# Refining a minibinder against RimM

The target is ribosome maturation factor RimM from Paludibacter, or possibly one domain of it. RimM helps assemble the small subunit of the bacterial ribosome.

Target sequence: MILQSDLYPIGHVQKTHGIKGELSIFLTSDFDSLDFEYLVFEMDGILVPFFIQEWRFKTAETALIKFERVEDEIAGKDFVGKTIYVPKESMPASDDDVIDIQFYTGYRIEDAVLGEIGEIKGVDDTTENVLFQVMHKGNIILIPAVDEWIVEIDDTSKVMKVQMPEGLLNINEEE

The starting design is a helical minibinder of 66 residues: GITLREILEIAKAGQFEEAFRFVEEYAKENGMSLDIIYYALESYLDEDQLEAFRKKREKYYKEKAQ

Folding the sequences together gives this model.
Amino acid sequence: MILQSDLYPIGHVQKTHGIKGELSIFLTSDFDSLDFEYLVFEMDGILVPFFIQEWRFKTAETALIKFERVEDEIAGKDFVGKTIYVPKESMPASDDDVIDIQFYTGYRIEDAVLGEIGEIKGVDDTTENVLFQVMHKGNIILIPAVDEWIVEIDDTSKVMKVQMPEGLLNINEEE
Amino acid sequence: GITLREILEIAKAGQFEEAFRFVEEYAKENGMSLDIIYYALESYLDEDQLEAFRKKREKYYKEKAQ
């Protein structure tokens, strides 16, 4: 059984290409190759592996890919717009914690004292200190991604439990 | 409408003909190809279930074509 917690998002399917089942895909990560055995798609509540038959890059950020058993344009249309996942065990080793932190986009932050804070909408890695962009009470706030504040991460429920310094959210508020 | 997860549970229970009918309804309602739906369901069946599922599927569609 494939678990969501074992997967890394790497891009999405843009459109079909030709009539033989090839797909044009966008990649959110910089890969030297797509030599994976299979990629995973979520289909109405189940995670389905599709084995790669052939692939080639079109640009630094796009590729053409052919999956086994996806043989025509009609079948290919079932994939358009879907997020592409890869098993975490298949990912190249990474020395960059920022890549791992960006994985948490879509997780909900829950504080030990304050309760539910909101969903991580993005990760700002343009500074030395990485920041979560969190939707809180209808506004985007910036929460430092500090390892010492993270109490628990539940990849199954996509919840990140934290214990933030008291007053942190007051700094993000306008007065 | 029935979900793929629900159809999978029907198939795992050995109710293959019922599962095939729901697959057809699901495909029609969602505009998905039958082959992709069956591939998705098969990825969660063990070897014994998969063999039986494929045999019954072949028979089911052969009889419908007559």

The site centers on the target's M43 and I46 to F50, largely nonpolar strand residues, and on a helix carrying A75, D78 and F79. Nearby loops supply M1, D44 and R69. The binder approaches with its third helix, flanked by helices 1 and 2 and a loop.

The structures and all effects on binding are computed predictions, not measurements. Each trial is compared with the baseline, the best design up to that point.

## Trial 1: R5M

Binder R5, in helix 1, rests against target I46 and hydrogen bonds to the backbone of target G45. With methionine, the modelled interaction is about as strong, and the baseline stays. M5 only grazes I46 and lacks the hydrogen bond, suggesting that arginine's contacts contribute little.

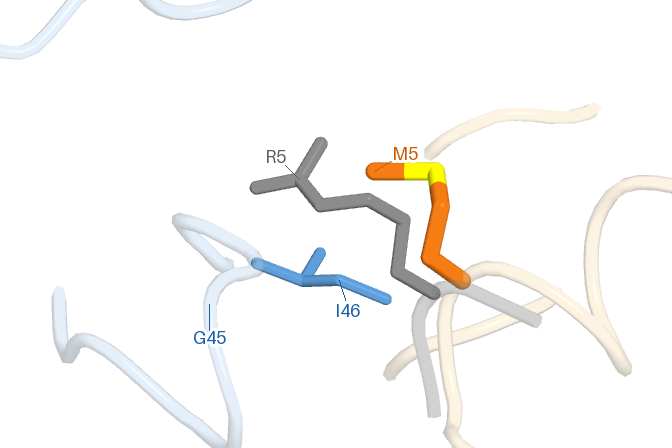
R5M near target G45 and I46, with the old side chain gray, the new one orange and target residues blue. Only one of the repeated predictions is pictured each time, with dashes for its possible hydrogen bonds; the text goes by what most predictions agree on, which may be fewer bonds.

## Trial 2: Y39K

In helix 3, binder Y39 lies against target V48, F50 and R69 and hydrogen bonds to the backbone of target P49. Lysine is predicted to destabilize the complex severely and is rejected. The variant has no reliable placement on the target. A positive charge is probably ill suited to a nonpolar patch bordered by arginine.

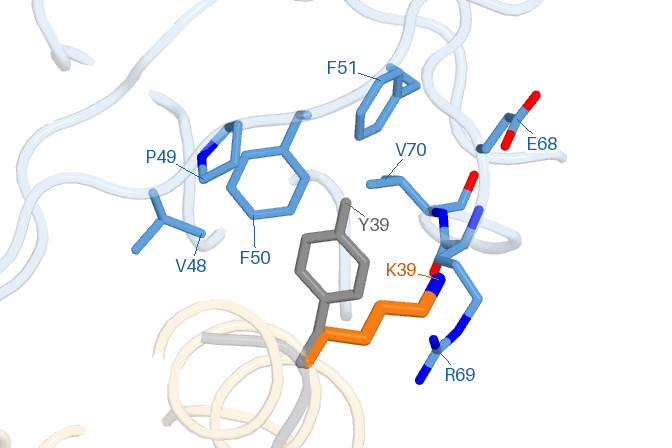
Y39K, laid onto the earlier design's pose, with target V48, P49, F50 and R69.

## Trial 3: L4K

Binder L4, in helix 1, touches target M43, D44 and I46, and its backbone hydrogen bonds to D44. The modelled interaction gets far weaker with lysine, so leucine stays. Again, no dependable pose emerges. Although D44 offers an opposite charge, lysine may be too costly to bury beside methionine and isoleucine.

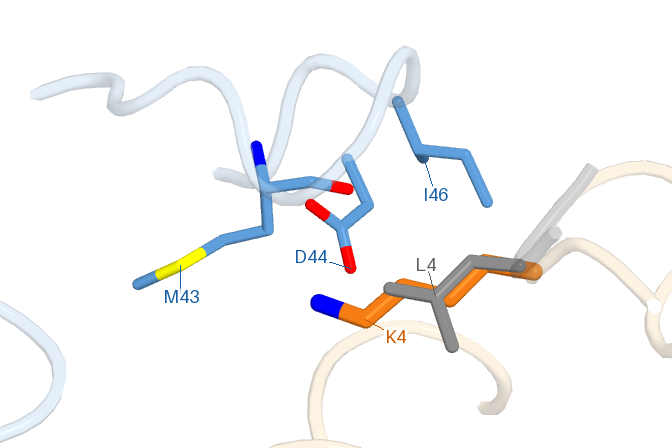
L4K with target M43, D44 and I46.

## Trial 4: S43T

Binder S43, in helix 3, sits against target P49. Threonine is predicted to stabilize the complex and enters the baseline. T43 keeps the contact, and binder Y39 now leans on P49 too. The added methyl group plausibly improves the fit around the proline ring while preserving a hydroxyl.

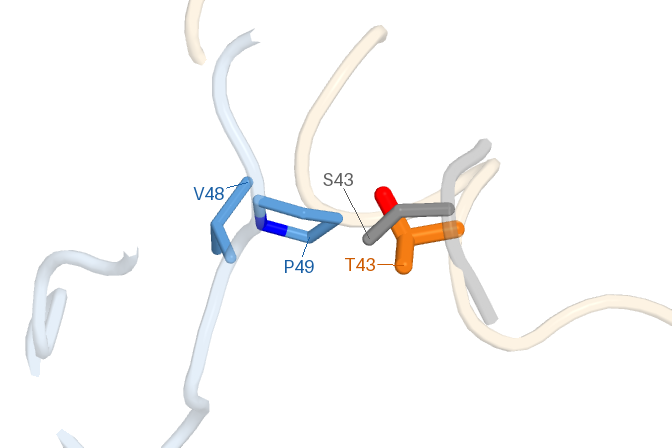
S43T with target V48 and P49.

## Trial 5: T43Q

Glutamine now replaces binder T43, which contacts target P49. Predicted stability is essentially unchanged, and threonine remains. Q43 also meets P49, so the position seems to have room for a longer polar, uncharged side chain.

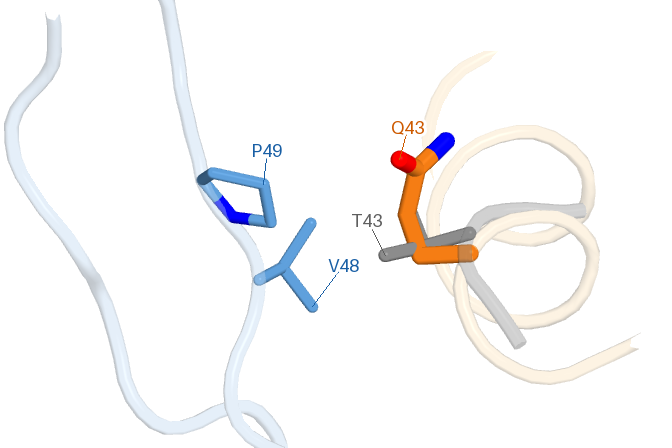
T43Q with target V48 and P49.

## Trial 6: S33F

From the loop before helix 3, binder S33 hydrogen bonds to target D78 through both backbone and side chain. With phenylalanine, the modelled interaction gets weaker, and the replacement is dropped. F33 reaches target D72, I74 and A75, but both hydrogen bonds disappear and binder I36 loses target M43. The new contacts apparently cannot make up for serine's pairing with the carboxylate.

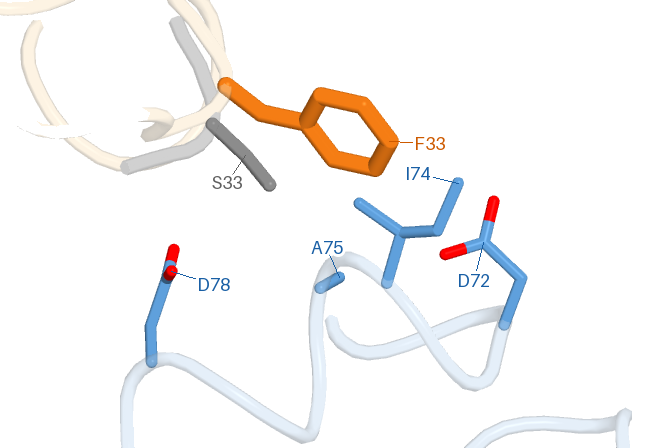
S33F with target D72, I74, A75 and D78.

## Trial 7: M32I

Binder M32, in the same loop, lies against target D78. Isoleucine is predicted to destabilize the complex, so methionine stays. I32 still touches D78, leaving the contacts with no explanation to offer. A side chain that branches close to the backbone may fit this loop less easily.

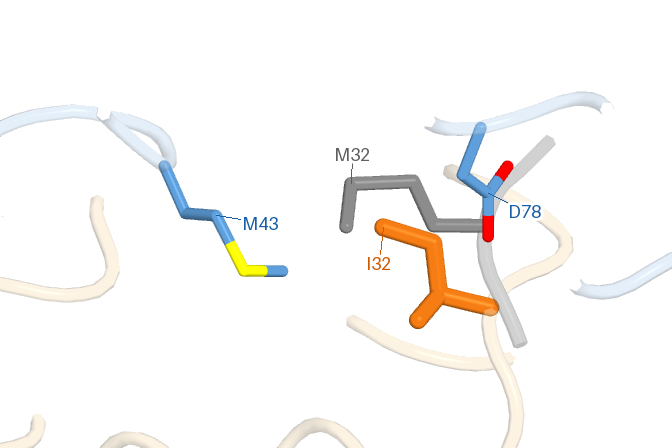
M32I with target M43 and D78.

## Trial 8: Y44F

Binder Y44, in helix 3, contacts target M1 and L47 and hydrogen bonds to the L47 backbone. Removing its hydroxyl weakens the modelled interaction, and tyrosine is retained. F44 touches target I46 instead. Binder Y39 loses target P49, although binder E42 gains a salt bridge to target R69. The hydroxyl probably holds the ring in place against the strand.

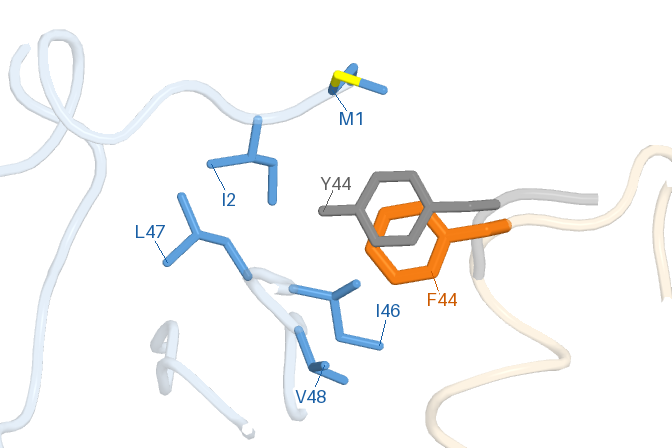
Y44F with target M1, I46 and L47.

## Trial 9: L4F, Y26Q and T43K

Binder L4 contacts target M43, D44 and I46; binder Y26, in helix 2, touches and hydrogen bonds to D44; and binder T43 meets target P49. Together, the replacements are predicted to destabilize the complex greatly, and none is kept.

F4 and K43 preserve their predecessors' contacts, and binder D35 gains a salt bridge to target R69, but Q26 scarcely reaches D44. Losing the tyrosine's hydrogen bond is one possible cause, though the three effects cannot be separated.

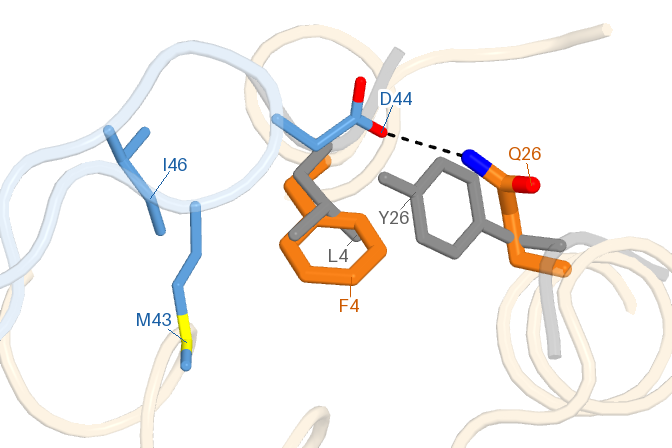
L4F and Y26Q with target M43, D44 and I46.

## Trial 10: K12M

Binder K12, in helix 1, only brushes target M1. Methionine leaves the modelled interaction much as it was and is not adopted. M12 has no consistent target contact, as expected of a peripheral position. Elsewhere, binder M32 gains target M43 while binder S33 loses its side-chain hydrogen bond to target D78, changes that may offset each other.

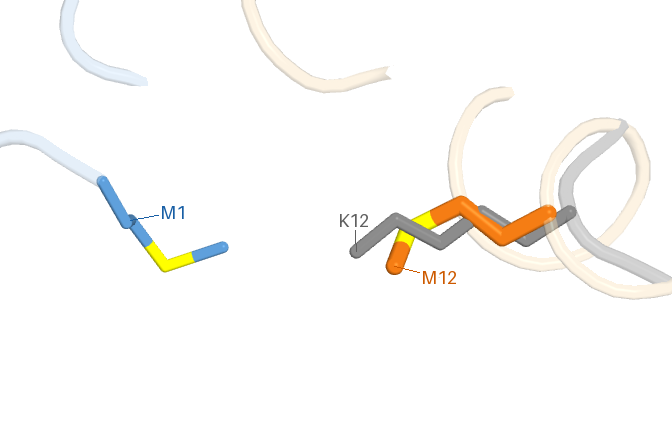
K12M with target M1.

## Trial 11: T43M

Binder T43, against target P49, becomes methionine. The modelled interaction gets weaker, so the baseline holds. M43 of the binder still touches P49, and the contacts do not explain the loss. Since glutamine is tolerated, length alone is an unlikely cause; this position may prefer some polarity.

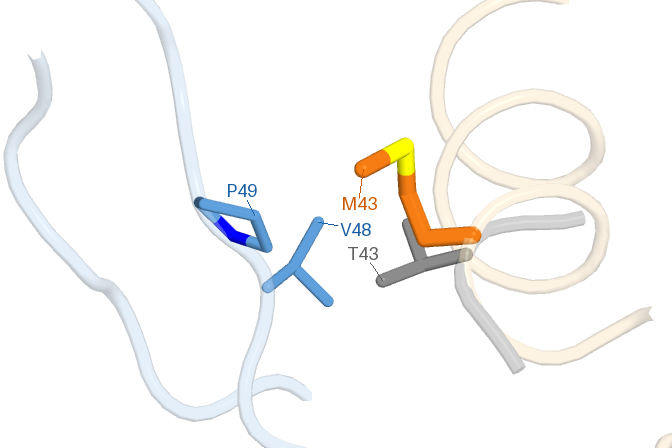
T43M with target V48 and P49.

## Trial 12: R5L

Leucine replaces binder R5, which touches target I46 and hydrogen bonds to the target G45 backbone. There is no clear change in predicted stability, and arginine stays. L5 contacts G45 and I46 and forms a backbone-to-backbone hydrogen bond with target D44. This position appears to accept quite different side chains.

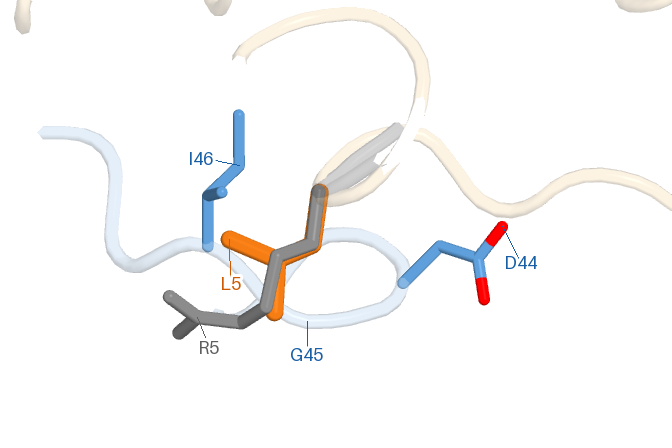
R5L with target D44, G45 and I46.

## Trial 13: Y39I

Binder Y39 now spans target V48, P49, F50 and R69, with a hydrogen bond to the P49 backbone. Isoleucine is predicted to stabilize the complex and joins the baseline.

I39 retains only F50 and R69. However, binder E42 forms a salt bridge with R69 and binder I36 reaches target D78, while binder D35 comes near the like-charged target D72. A compact nonpolar side chain may let the helix settle better while still covering F50, without the charge that lysine brings.

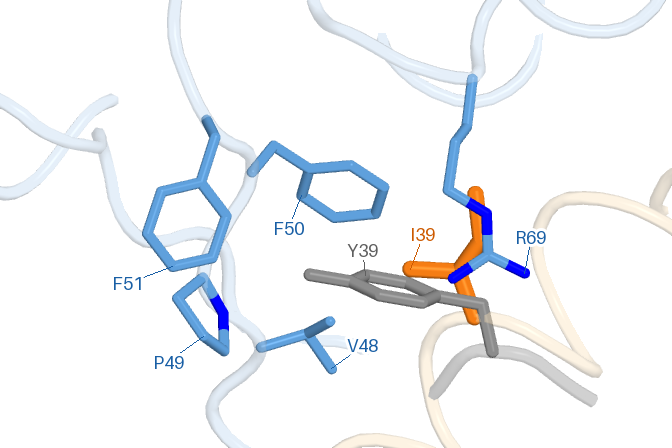
Y39I with target V48, P49, F50 and R69.

## Trial 14: A40V

Binder A40, in helix 3, touches only target V48. With valine, the modelled interaction gets stronger, and the replacement is carried forward. V40 reaches target M43 and I46 as well as V48, probably filling nonpolar space that alanine leaves empty. Binder S33 also gains target I74, while binder L4 gives up I46.

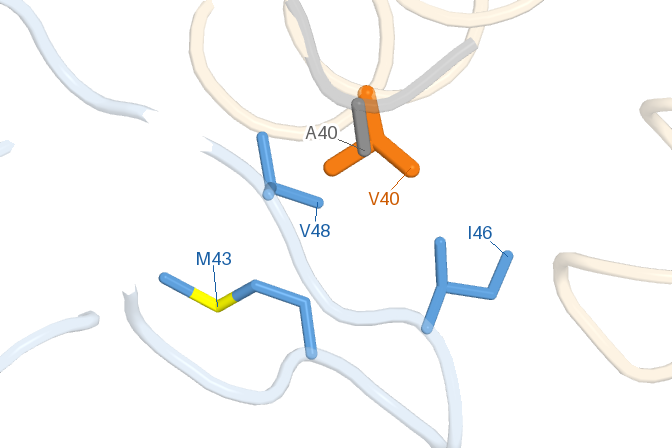
A40V with target M43, I46 and V48.

## Trial 15: R5M, F22K and D35T

Binder R5 contacts target I46 and the G45 backbone. Binder F22, in helix 2, has no lasting target contact, and binder D35, in helix 3, lies near target D72. The combination is predicted to stabilize the complex, and all three replacements enter the baseline.

M5 lies against target M1 and I46, T35 meets target A75, and K22 stays clear of the target. Binder Y44 adds a hydrogen bond to the target I2 backbone. Relief of repulsion between the two aspartates is a plausible contributor. R5M alone made no clear difference on the starting design, but no replacement is isolated on this baseline.

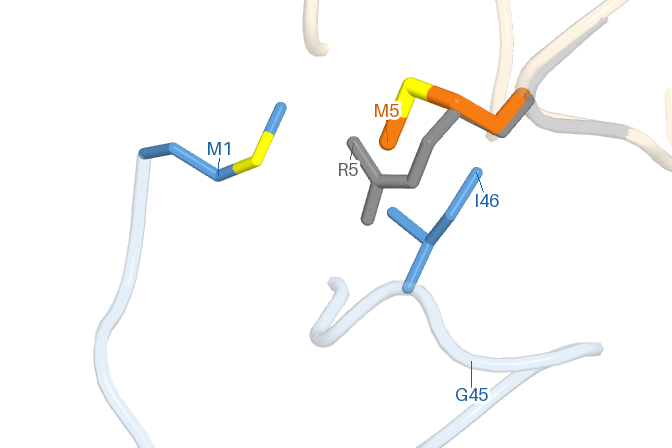
R5M with target M1, G45 and I46.

## Trial 16: T3V, S33N and E42Y

Binder T3, just before helix 1, grazes target D44. Binder S33 touches target I74 and hydrogen bonds twice to target D78, while binder E42, in helix 3, pairs with target R69. The modelled interaction gets weaker, and the set is discarded.

V3 still only skims D44. N33 touches target A75 and keeps just the backbone bond to D78, and Y42 hardly reaches R69. Binder T35 and T43 lose target A75 and V48, respectively. The lost hydrogen bond and salt bridge could both matter, and probably outweigh binder R54 moving away from the like-charged R69.

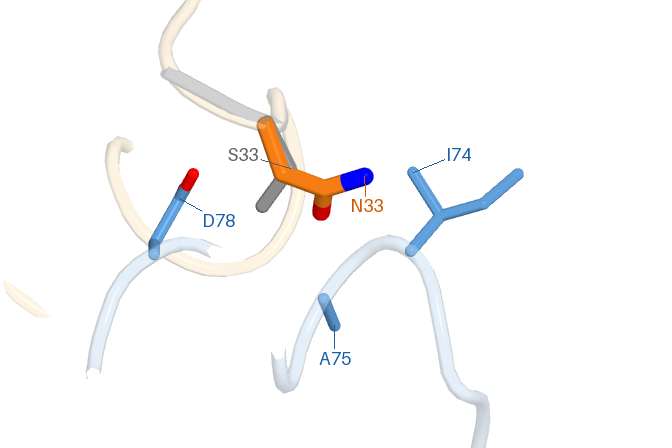
S33N with target I74, A75 and D78.

## Trial 17: M32S, S33I and I39M

Binder M32 contacts target M43 and D78, binder S33 touches target I74 and hydrogen bonds to D78, and binder I39 meets target F50 and R69. A large destabilization of the complex is predicted, so the baseline stands.

M39 keeps its neighbors, but S32 only brushes D78, and I33 touches I74 and A75 without bonding to D78. Binder M5, T35 and I36 each lose a contact, while binder L4 gains target M43. A loosened loop would agree with the single replacements at 32 and 33, although blame cannot be assigned individually.

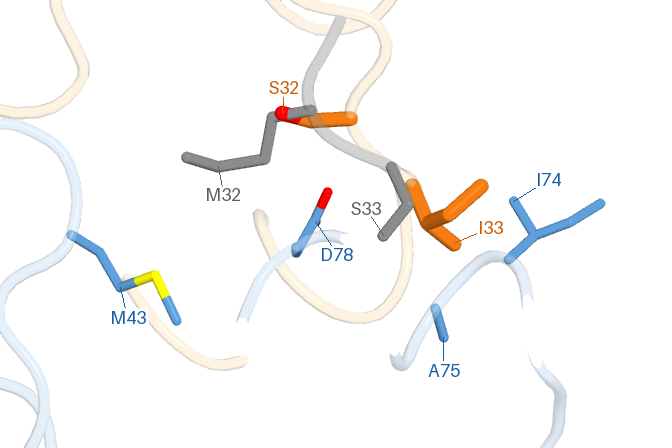
M32S and S33I with target M43, I74, A75 and D78.

## Trial 18: K28R

Binder K28, in helix 2, makes no persistent contact with the target. Arginine leaves predicted stability about level, and lysine stays. R28 is also out of reach, so exchanging one positive side chain for another presumably changes little at the interface.

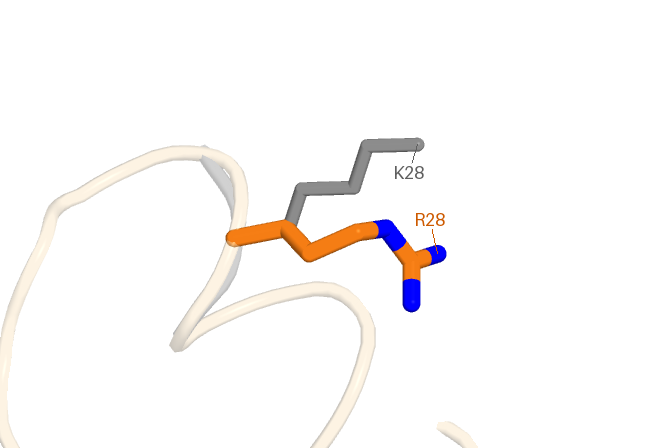
K28R, with no target residue close enough to be drawn.

## The resulting design

The best design comes from trial 15 and carries R5M, F22K, D35T, Y39I, A40V and S43T. Its interface is modelled with confidence, and it is predicted to form a far more stable complex than the starting design.

Final sequence: GITLMEILEIAKAGQFEEAFRKVEEYAKENGMSLTIIYIVLETYLDEDQLEAFRKKREKYYKEKAQ

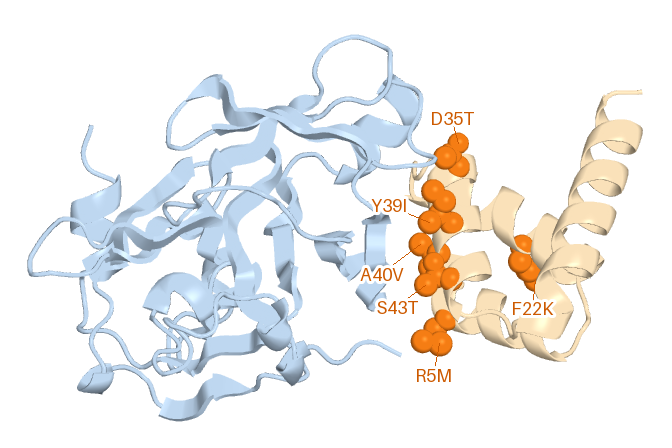
The final complex, with the target pale blue, the binder pale orange and side chains that differ from the start as orange spheres.

## What this target wants from a binder

The predictions favor a core of compact nonpolar side chains on binder helix 3. Isoleucine at 39 covers target F50, and valine at 40 meets target M43, I46 and V48. Binder I36, never replaced, bridges the target's strand and helix residues. Binder position 43 does best with threonine or glutamine against target P49.

Around this core, they favor specific hydrogen-bonding partners: binder Y44 for the target's I2 and L47 backbone, and binder S33 for target D78, with methionine beside it at 32. Binder L4 is worth keeping next to target D44. Support for binder Y26 facing D44, E42 facing target R69 and uncharged T35 near target D72 is less direct, since these positions change only in combinations. Binder positions 5, 12 and 28 tolerate the replacements tried.

The predictions argue most strongly against lysine at binder positions 4 and 39. They also disfavor isoleucine at 32, a bulky nonpolar residue at 33, methionine at 43 and loss of the hydroxyl at 44.